User: The target is a DUF2505 domain-containing protein from Mycobacteriaceae.

Target sequence: MPRSFDLSADSTASVEQIHSAFSDEDYWLARLGGFGAGTATLDSLIVDADGTVAMATTLSLLRDRLSGLVTRLSLGDLEMVCTETWTPIRGGQVRGKASMAVPGAPLSVLGAALLAPAPTGSQLAYSTTVEVRIPLVGSKIESYVGGLLAEQIPAILRFTTEWVANNR

Starting minibinder: SFAVLEKKFLVSIAALVMATLARRYRARGGGDEEAEEEDDAILEELRKLMDAAGLDLAYNYIVEAYDYVKSQ

Folding the sequences together gives this model.
Amino acid sequence: MPRSFDLSADSTASVEQIHSAFSDEDYWLARLGGFGAGTATLDSLIVDADGTVAMATTLSLLRDRLSGLVTRLSLGDLEMVCTETWTPIRGGQVRGKASMAVPGAPLSVLGAALLAPAPTGSQLAYSTTVEVRIPLVGSKIESYVGGLLAEQIPAILRFTTEWVANNR
Amino acid sequence: SFAVLEKKFLVSIAALVMATLARRYRARGGGDEEAEEEDDAILEELRKLMDAAGLDLAYNYIVEAYDYVKSQ
Repeated sequence: MPRSFDLSADSTASVEQIHSAFSDEDYWLARLGGFGAGTATLDSLIVDADGTVAMATTLSLLRDRLSGLVTRLSLGDLEMVCTETWTPIRGGQVRGKASMAVPGAPLSVLGAALLAPAPTGSQLAYSTTVEVRIPLVGSKIESYVGGLLAEQIPAILRFTTEWVANNR
Repeated sequence: SFAVLEKKFLVSIAALVMATLARRYRARGGGDEEAEEEDDAILEELRKLMDAAGLDLAYNYIVEAYDYVKSQ
């Protein structure tokens, strides 16, 4: 059974400011730019008239370091495919869904988010589901990968908060 | 946060490598010492990559799974 991991983090940016950032192509290009040239591609960003946001990105991490394994195993391109969708603002709140996987690998990560008002700005409640389809040790790897979430989500929120502050 | 994403990616790659090696092992039925030596060399290359990223524990889980799958 897949494992679920929960956390919350605060931002001084409002729900409206963060949703506006998610609707802005420059935000995503800035967020992806931290990986270095040629590492990340923004495959799509669709913002519907009602405020629904859907994005997809492809990351080619550690390419030079992985070339030997790729060659020896005749693997295709090793890429992480990530998607995020975010709802319009409803009742002052925004919900998100995220996915992250390497095609062909027996590991997938799904995220569910709620961004809600807080006295200082907003609060993000995030839940990650990690599924590892590996016998014997799947749950141990799920727990290990899930444990990495504690650093990742707050860091993304800090980046987003700073971007909002700098792009008023 | 970049380092965290690299770790998730490398764990996914390690799982893919293990699954690929297990399929190759089963397809040949075992008993080919040269092929097993090449697979061991591939696993050692993976170990070095994961060690450099601080993922020794995850690597050990992957090898445990690989040994289990080979024995089935």

Reply: Every structure and effect described here comes from a computed prediction of the interface, not from measurement.

User: In the binder, Phe9 sits among target residues including Leu61, Leu66, Leu78, Met80 and Val102, Leu49 touches Arg65 and Leu69, and Ala58 meets Tyr144. What does F9L+L49M+A58P do?

Reply: This variant is disfavored by the calculation. The binder docks differently: Leu9 moves to target Leu148 and Leu149, Met49 keeps only Arg65, and Pro58 has no steady partner. A smaller side chain at 9 or a proline in the third helix could be responsible.

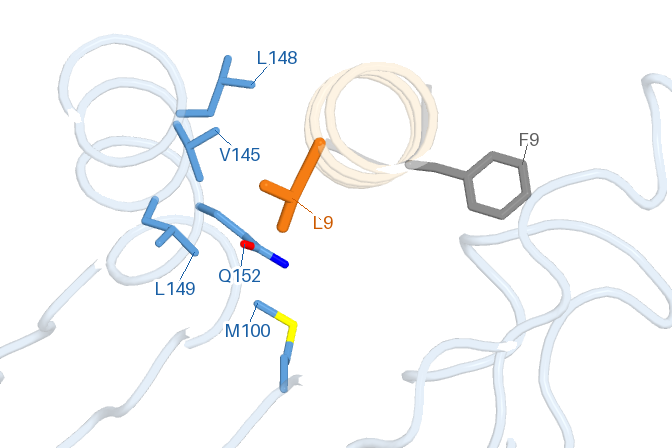
F9L in superimposed binders near target Leu148 and Leu149, with the old side chain gray, the new one orange and target residues blue. Dashes in these pictures mark polar contacts in a single prediction; a bond that most other predictions lack is treated as absent in the text.

User: Binder Val4 rests against target Leu148 and Glu151. How about V4I?

Reply: The predicted effect is neutral. Ile4 also reaches target Gln152, apparently too small a gain to matter, so the starting design remains the parent.

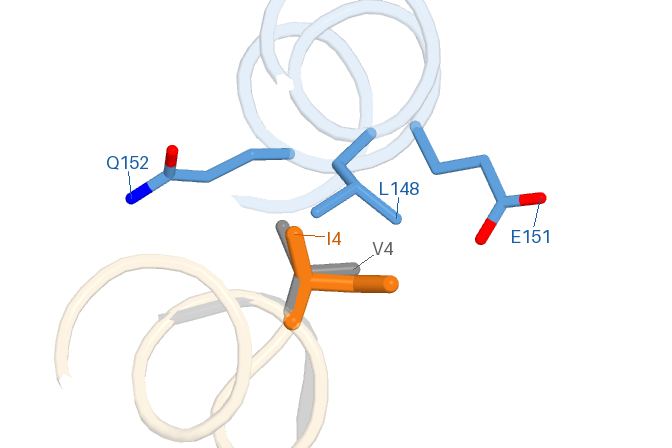
V4I beside target Leu148, Glu151 and Gln152.

User: What about M18Y, in the first helix, where the methionine touches target Ile134?

Reply: This is a far better predicted binder and becomes the parent. Tyr18 contacts both Ile134 and Pro135 in a target loop, probably because a flat ring covers these nonpolar side chains well. Among other shifts, neighboring binder Ala19 picks up target Pro106.

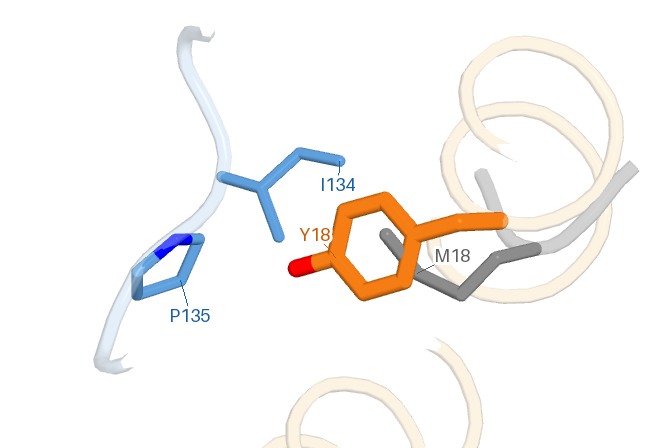
M18Y beside target Ile134 and Pro135.

User: Binder Lys8 lies against target Met100, Leu148 and Leu149 and hydrogen-bonds to Gln152, Tyr18 covers that loop, and Tyr61 meets target Val137, Lys140 and Ile141. And K8N+Y18V+Y61W?

Reply: The combination is expected to hurt. Trp61 adds target Tyr144, but Asn8 retains only Leu148 and Val18 loses the loop. Shortening two interface side chains likely costs more than the tryptophan offers.

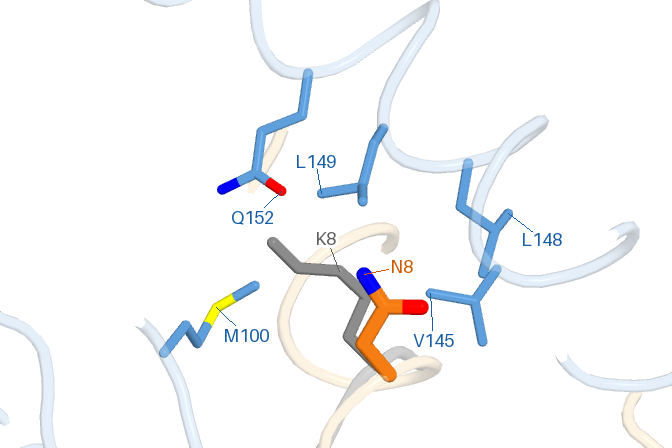
K8N with target Met100, Leu148, Leu149 and Gln152.

User: What does F9D do, given Phe9's place among the target's leucines, Met80 and Val102?

Reply: The predicted effect is strongly negative. Asp9 forms a salt bridge with target Arg63 but keeps only Leu61 of the old partners. A short, charged side chain presumably cannot replace a ring in this greasy pocket.

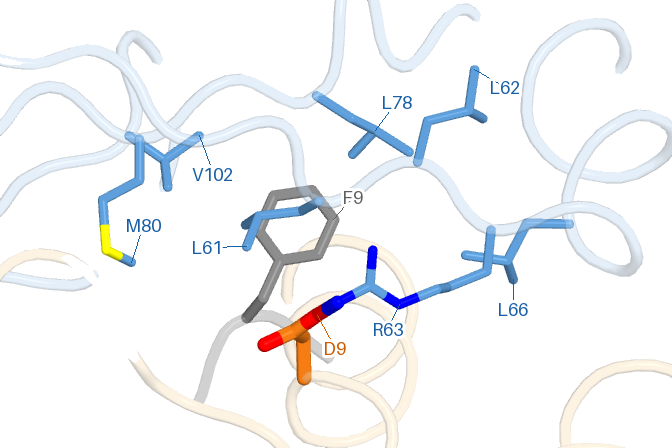
F9D with target Leu61, Arg63, Leu66, Leu78, Met80 and Val102.

User: Phe2, in the binder's opening loop, touches target Phe35. Does F2Y matter?

Reply: The calculation is about indifferent, and the parent stays. Tyr2 still touches target Phe35, suggesting that the hydroxyl adds little.

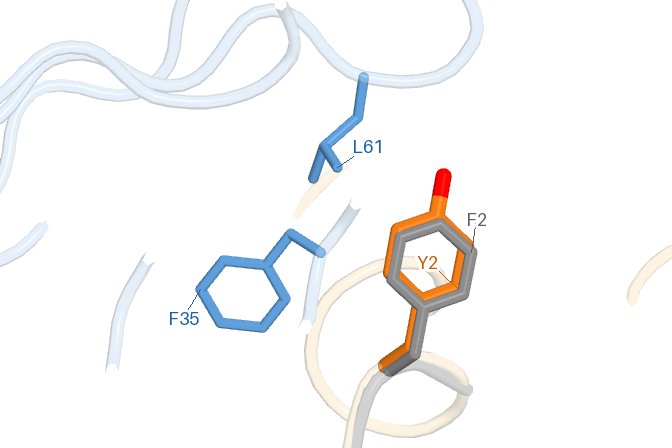
F2Y near target Phe35 and Leu61.

User: Binder Glu6 contacts target Leu62, Thr20 grazes Leu73 and Leu75, and Tyr61 lies on Val137, Lys140 and Ile141. What comes of E6Q+T20V+Y61W?

Reply: It gives a much poorer predicted binder, seated differently. Gln6 hydrogen-bonds to the target backbone at Arg31, Gly34 and Phe35, Val20 meets target Pro106 and Ile134, and Trp61 meets Lys140 and Tyr144. The contacts do not reveal which edit drives the move.

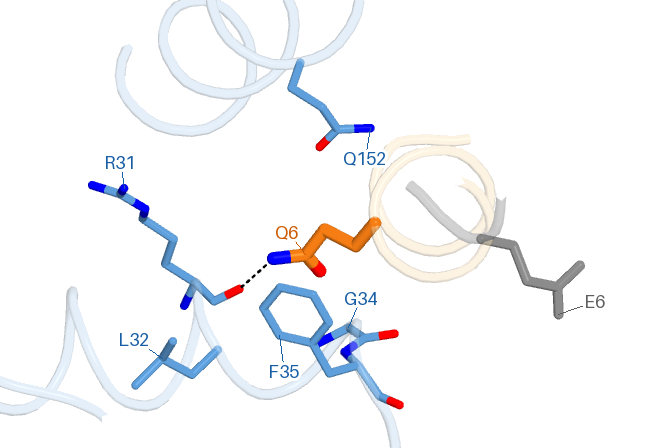
E6Q in superimposed binders near target Arg31, Gly34 and Phe35.

User: And E6Y, replacing that same glutamate beside target Leu62?

Reply: It is expected neither to help nor to hurt, and is not kept. Tyr6 maintains the contact with target Leu62, so the negative charge seems dispensable.

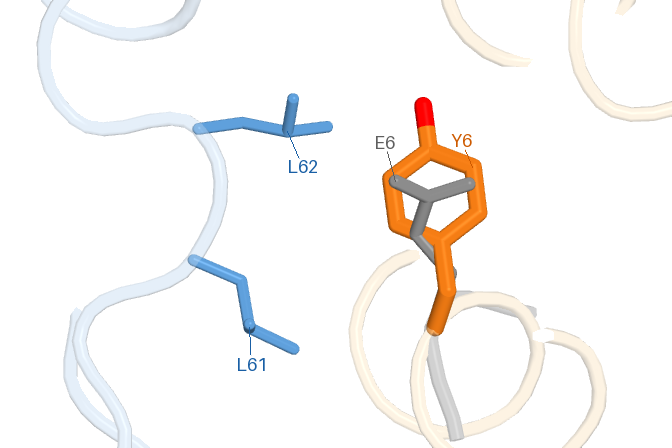
E6Y beside target Leu61 and Leu62.

User: Binder Phe9 fills its pocket, Glu38 forms a salt bridge with target Arg72, and Tyr61 covers the target's Ile141 patch. How does F9W+E38D+Y61D fare?

Reply: It is heavily disfavored by the calculation, and the binder cannot be placed reliably. Tryptophan might crowd the pocket, and the aspartates might lack reach or nonpolar surface, but there are no dependable contacts to confirm this.

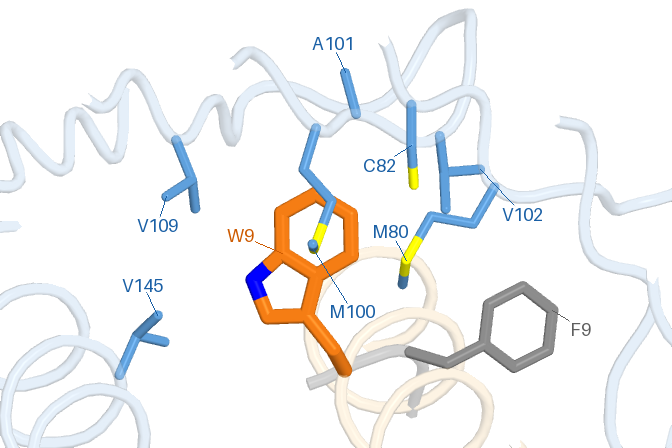
F9W overlaid on the parent's pose, near target Met80, Met100 and Val102.

User: Binder Ser1 brushes target Ala155, Val4 touches Leu148 and Glu151, and Ala15 touches Pro106. What about S1Y+V4W+A15F?

Reply: These edits are expected to hurt badly. Tyr1 reaches target Ile156, Trp4 keeps the same partners, and Phe15 adds target Leu107, Val132, Ile134, Ile141 and Val145. However, binder Leu5 loses target Leu59 and Leu61, and binder Val11 loses Tyr144. The added bulk may lever the first helix out of its fit.

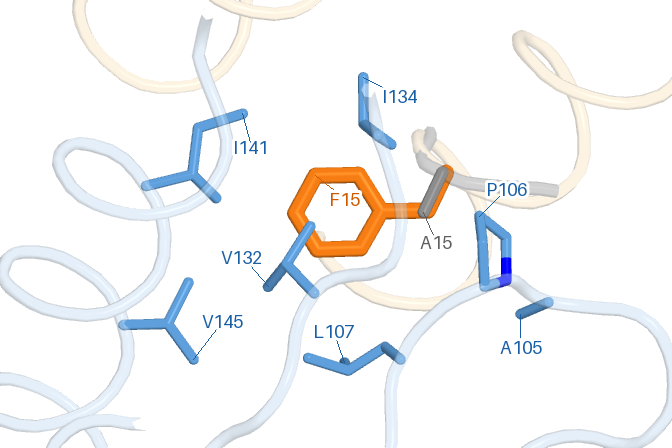
A15F among target Pro106, Leu107, Val132, Ile134, Ile141 and Val145.

User: Binder Leu10 touches target Leu62, Ile13 touches Leu78 and Val102, and Glu45 lies over Gly68 and Leu69, bonding to the latter's backbone and pairing with Arg72. What does L10F+I13M+E45Y do?

Reply: A large negative effect is predicted, with an altered binding arrangement. Phe10 has no lasting contact, Met13 shifts to target Leu61, and Tyr45 to Arg65 and Leu66. The new shapes may fit this leucine-rich surface poorly, though no single edit is isolated.

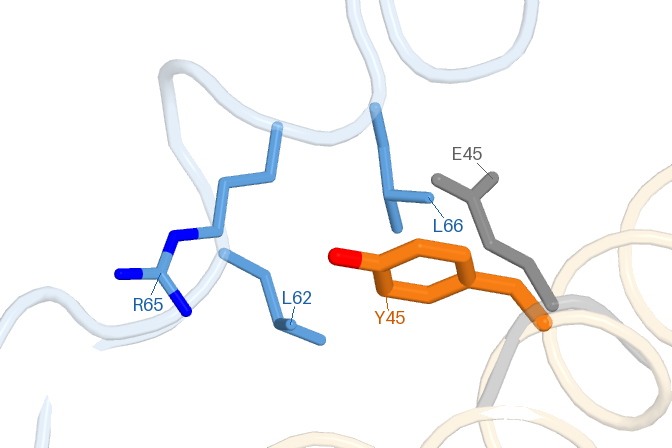
E45Y in superimposed binders near target Leu62, Arg65 and Leu66.

User: Consider F9I+I62F+Y68M. Binder Phe9 occupies the pocket, Ile62 only skims target Ile134 and Ile141, and Tyr68 rests on Pro135 and Leu136.

Reply: The variant is a poorer predicted binder. Phe62 now sits against target Ile134 and Ile141, but Ile9 reaches only Leu61, Leu62 and Met80, and both Met68 and binder Tyr18 lose target Pro135. Removing two rings plausibly outweighs adding one.

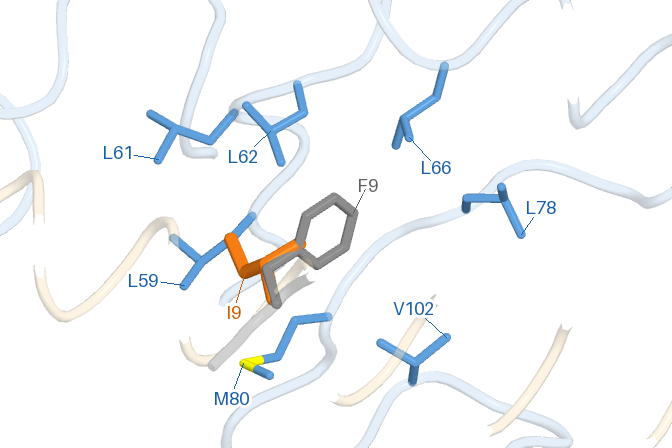
F9I with target Leu61, Leu62, Leu78, Met80 and Val102.

User: Binder Leu10 meets target Leu62, Ser12 meets Val102, and Glu38 pairs with Arg72. How about L10Y+S12D+E38D?

Reply: The calculation strongly disfavors it and yields no trustworthy placement. Burying the charge of Asp12 against target Val102 is one possible cause, but the other edits may contribute.

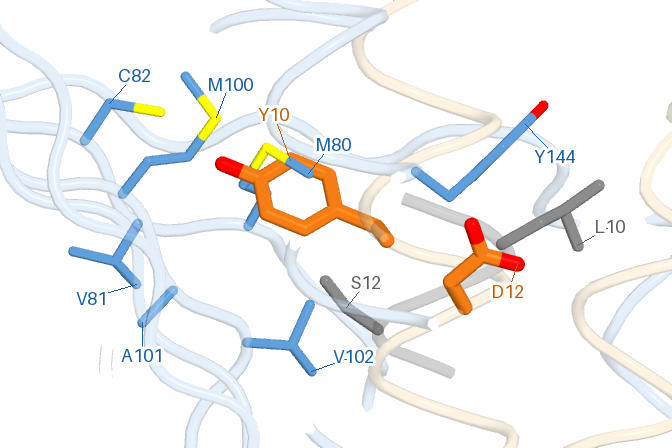
L10Y+S12D overlaid on the parent's pose, near target Met80, Met100 and Val102.

User: Binder Leu5 contacts target Phe35, Leu59, Leu61 and Met100, Val11 contacts Tyr144 and Val145, and Glu45 pairs with Arg72. And L5S+V11D+E45Y?

Reply: Predicted binding is far poorer. The binder repositions, with Ser5 hydrogen-bonding to target Gln152, Asp11 pairing with Arg65, and Tyr45 bonding to that arginine's backbone. Making two nonpolar positions polar probably undermines the first helix's hydrophobic face.

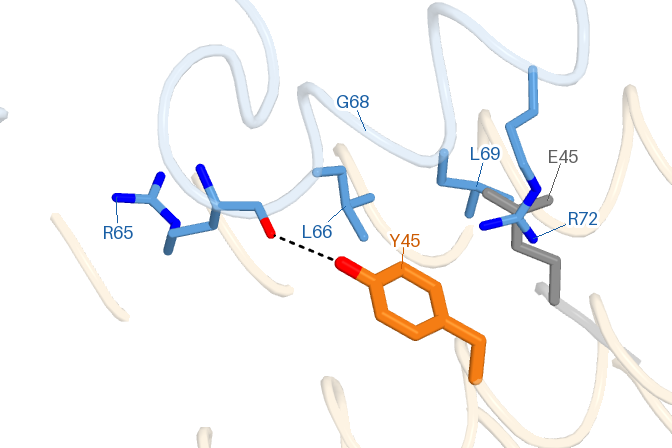
E45Y with target Arg65, Leu66, Leu69 and Arg72.

User: What if that glutamate, paired with target Arg72, changes alone, as E45H?

Reply: The predicted effect is negligible, and the parent stays. His45 gives up the salt bridge, remains over target Gly68 and Leu69, and hydrogen-bonds to the backbone of Arg65. That salt bridge therefore looks replaceable.

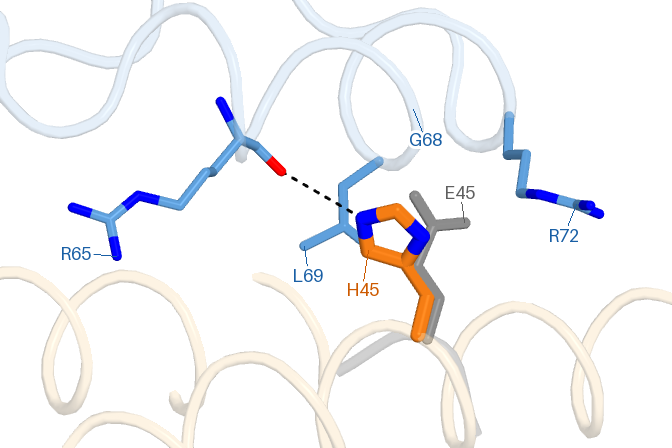
E45H with target Arg65, Gly68, Leu69 and Arg72.

User: Binder Ala3 has no steady partner, Val4 touches target Leu148 and Glu151, and Lys8 touches Met100, Leu148 and Leu149 while bonding to Gln152. What does A3T+V4I+K8L do?

Reply: It is favored by the calculation and becomes the parent. Thr3 still lacks a partner, Ile4 adds target Gln152, and Leu8 keeps Leu148 and Leu149 without the hydrogen bond. Leucine may suit these nonpolar neighbors better than a charged lysine. V4I alone is neutral, but neither other edit is isolated, so credit belongs to the set.

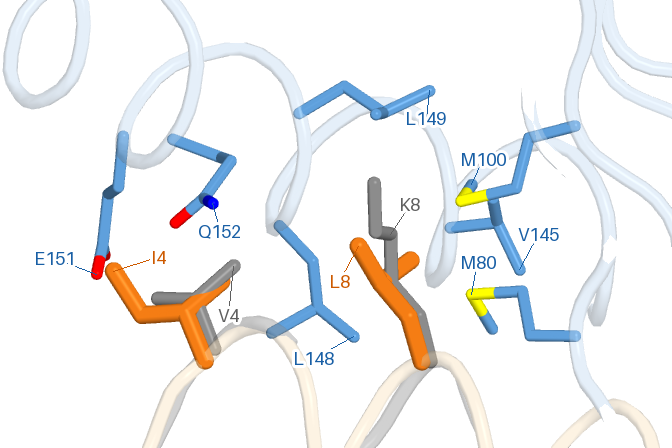
V4I+K8L beside target Leu148, Leu149, Glu151 and Gln152.

User: Binder Leu10 touches target Leu62, Ile42 touches Arg72 and Leu73, and Tyr68 touches Pro135 and Leu136. What about L10P+I42V+Y68F?

Reply: The predicted effect is negative. Val42 and Phe68 keep their partners, whereas Pro10 loses target Leu62. Proline lacks a backbone hydrogen-bond donor and may distort the first helix, although the other edits could share the blame.

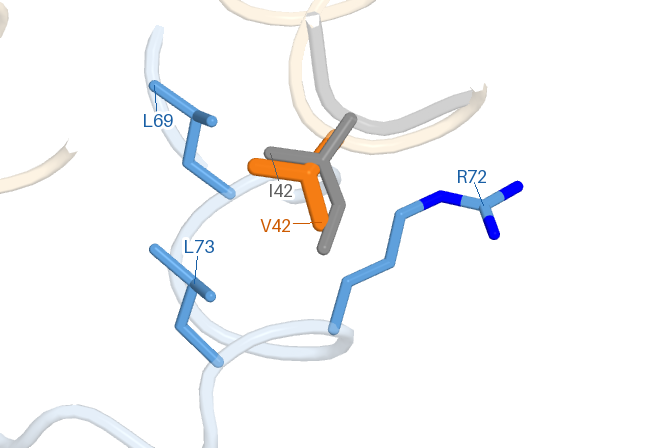
I42V near target Leu69, Arg72 and Leu73.

User: Which design ranks highest overall?

Reply: The one carrying A3T+V4I+K8L+M18Y, a far better predicted binder than the start, with a confidently modelled interface.

Final sequence: SFTILEKLFLVSIAALVYATLARRYRARGGGDEEAEEEDDAILEELRKLMDAAGLDLAYNYIVEAYDYVKSQ

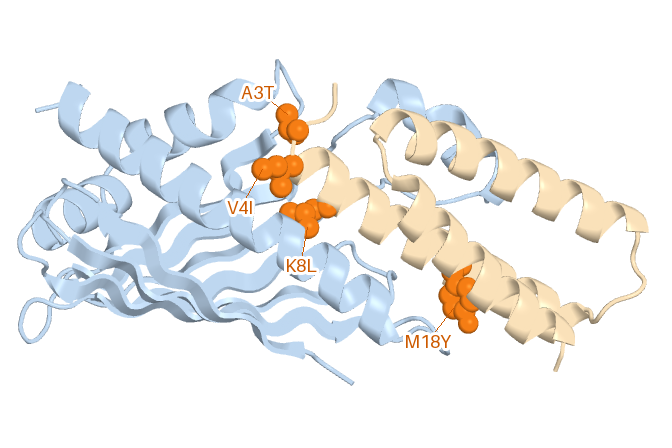
The whole complex, with the target pale blue, the binder pale orange and side chains that differ from the start as orange spheres.

User: What does this target want from a binder?

Reply: The predictions favor a largely nonpolar face on the first helix, with two aromatic anchors supported by single edits: Phe9 in the target pocket around Leu61, Leu78, Met80 and Val102, and Tyr18 on target Ile134 and Pro135. Binder Leu5, Val11 and Ile13 extend that face, and Ile4 and Leu8, favored together with Thr3, meet the target helix around Leu148. On the other helices, binder Glu38 pairs with target Arg72, while Tyr61 and Tyr68 cover the target stretch from Pro135 to Ile141, though their individual worth is untested. Tyrosine at binder position 2 or 6 and histidine at 45 are tolerated.

The predictions argue most directly against aspartate at binder position 9. With less certainty, because the edits come in groups, they disfavor other replacements of Phe9, polar or charged residues at 5 and 11, a charge at 12, a bulky ring at 15, a short side chain at 18, and prolines within the helices.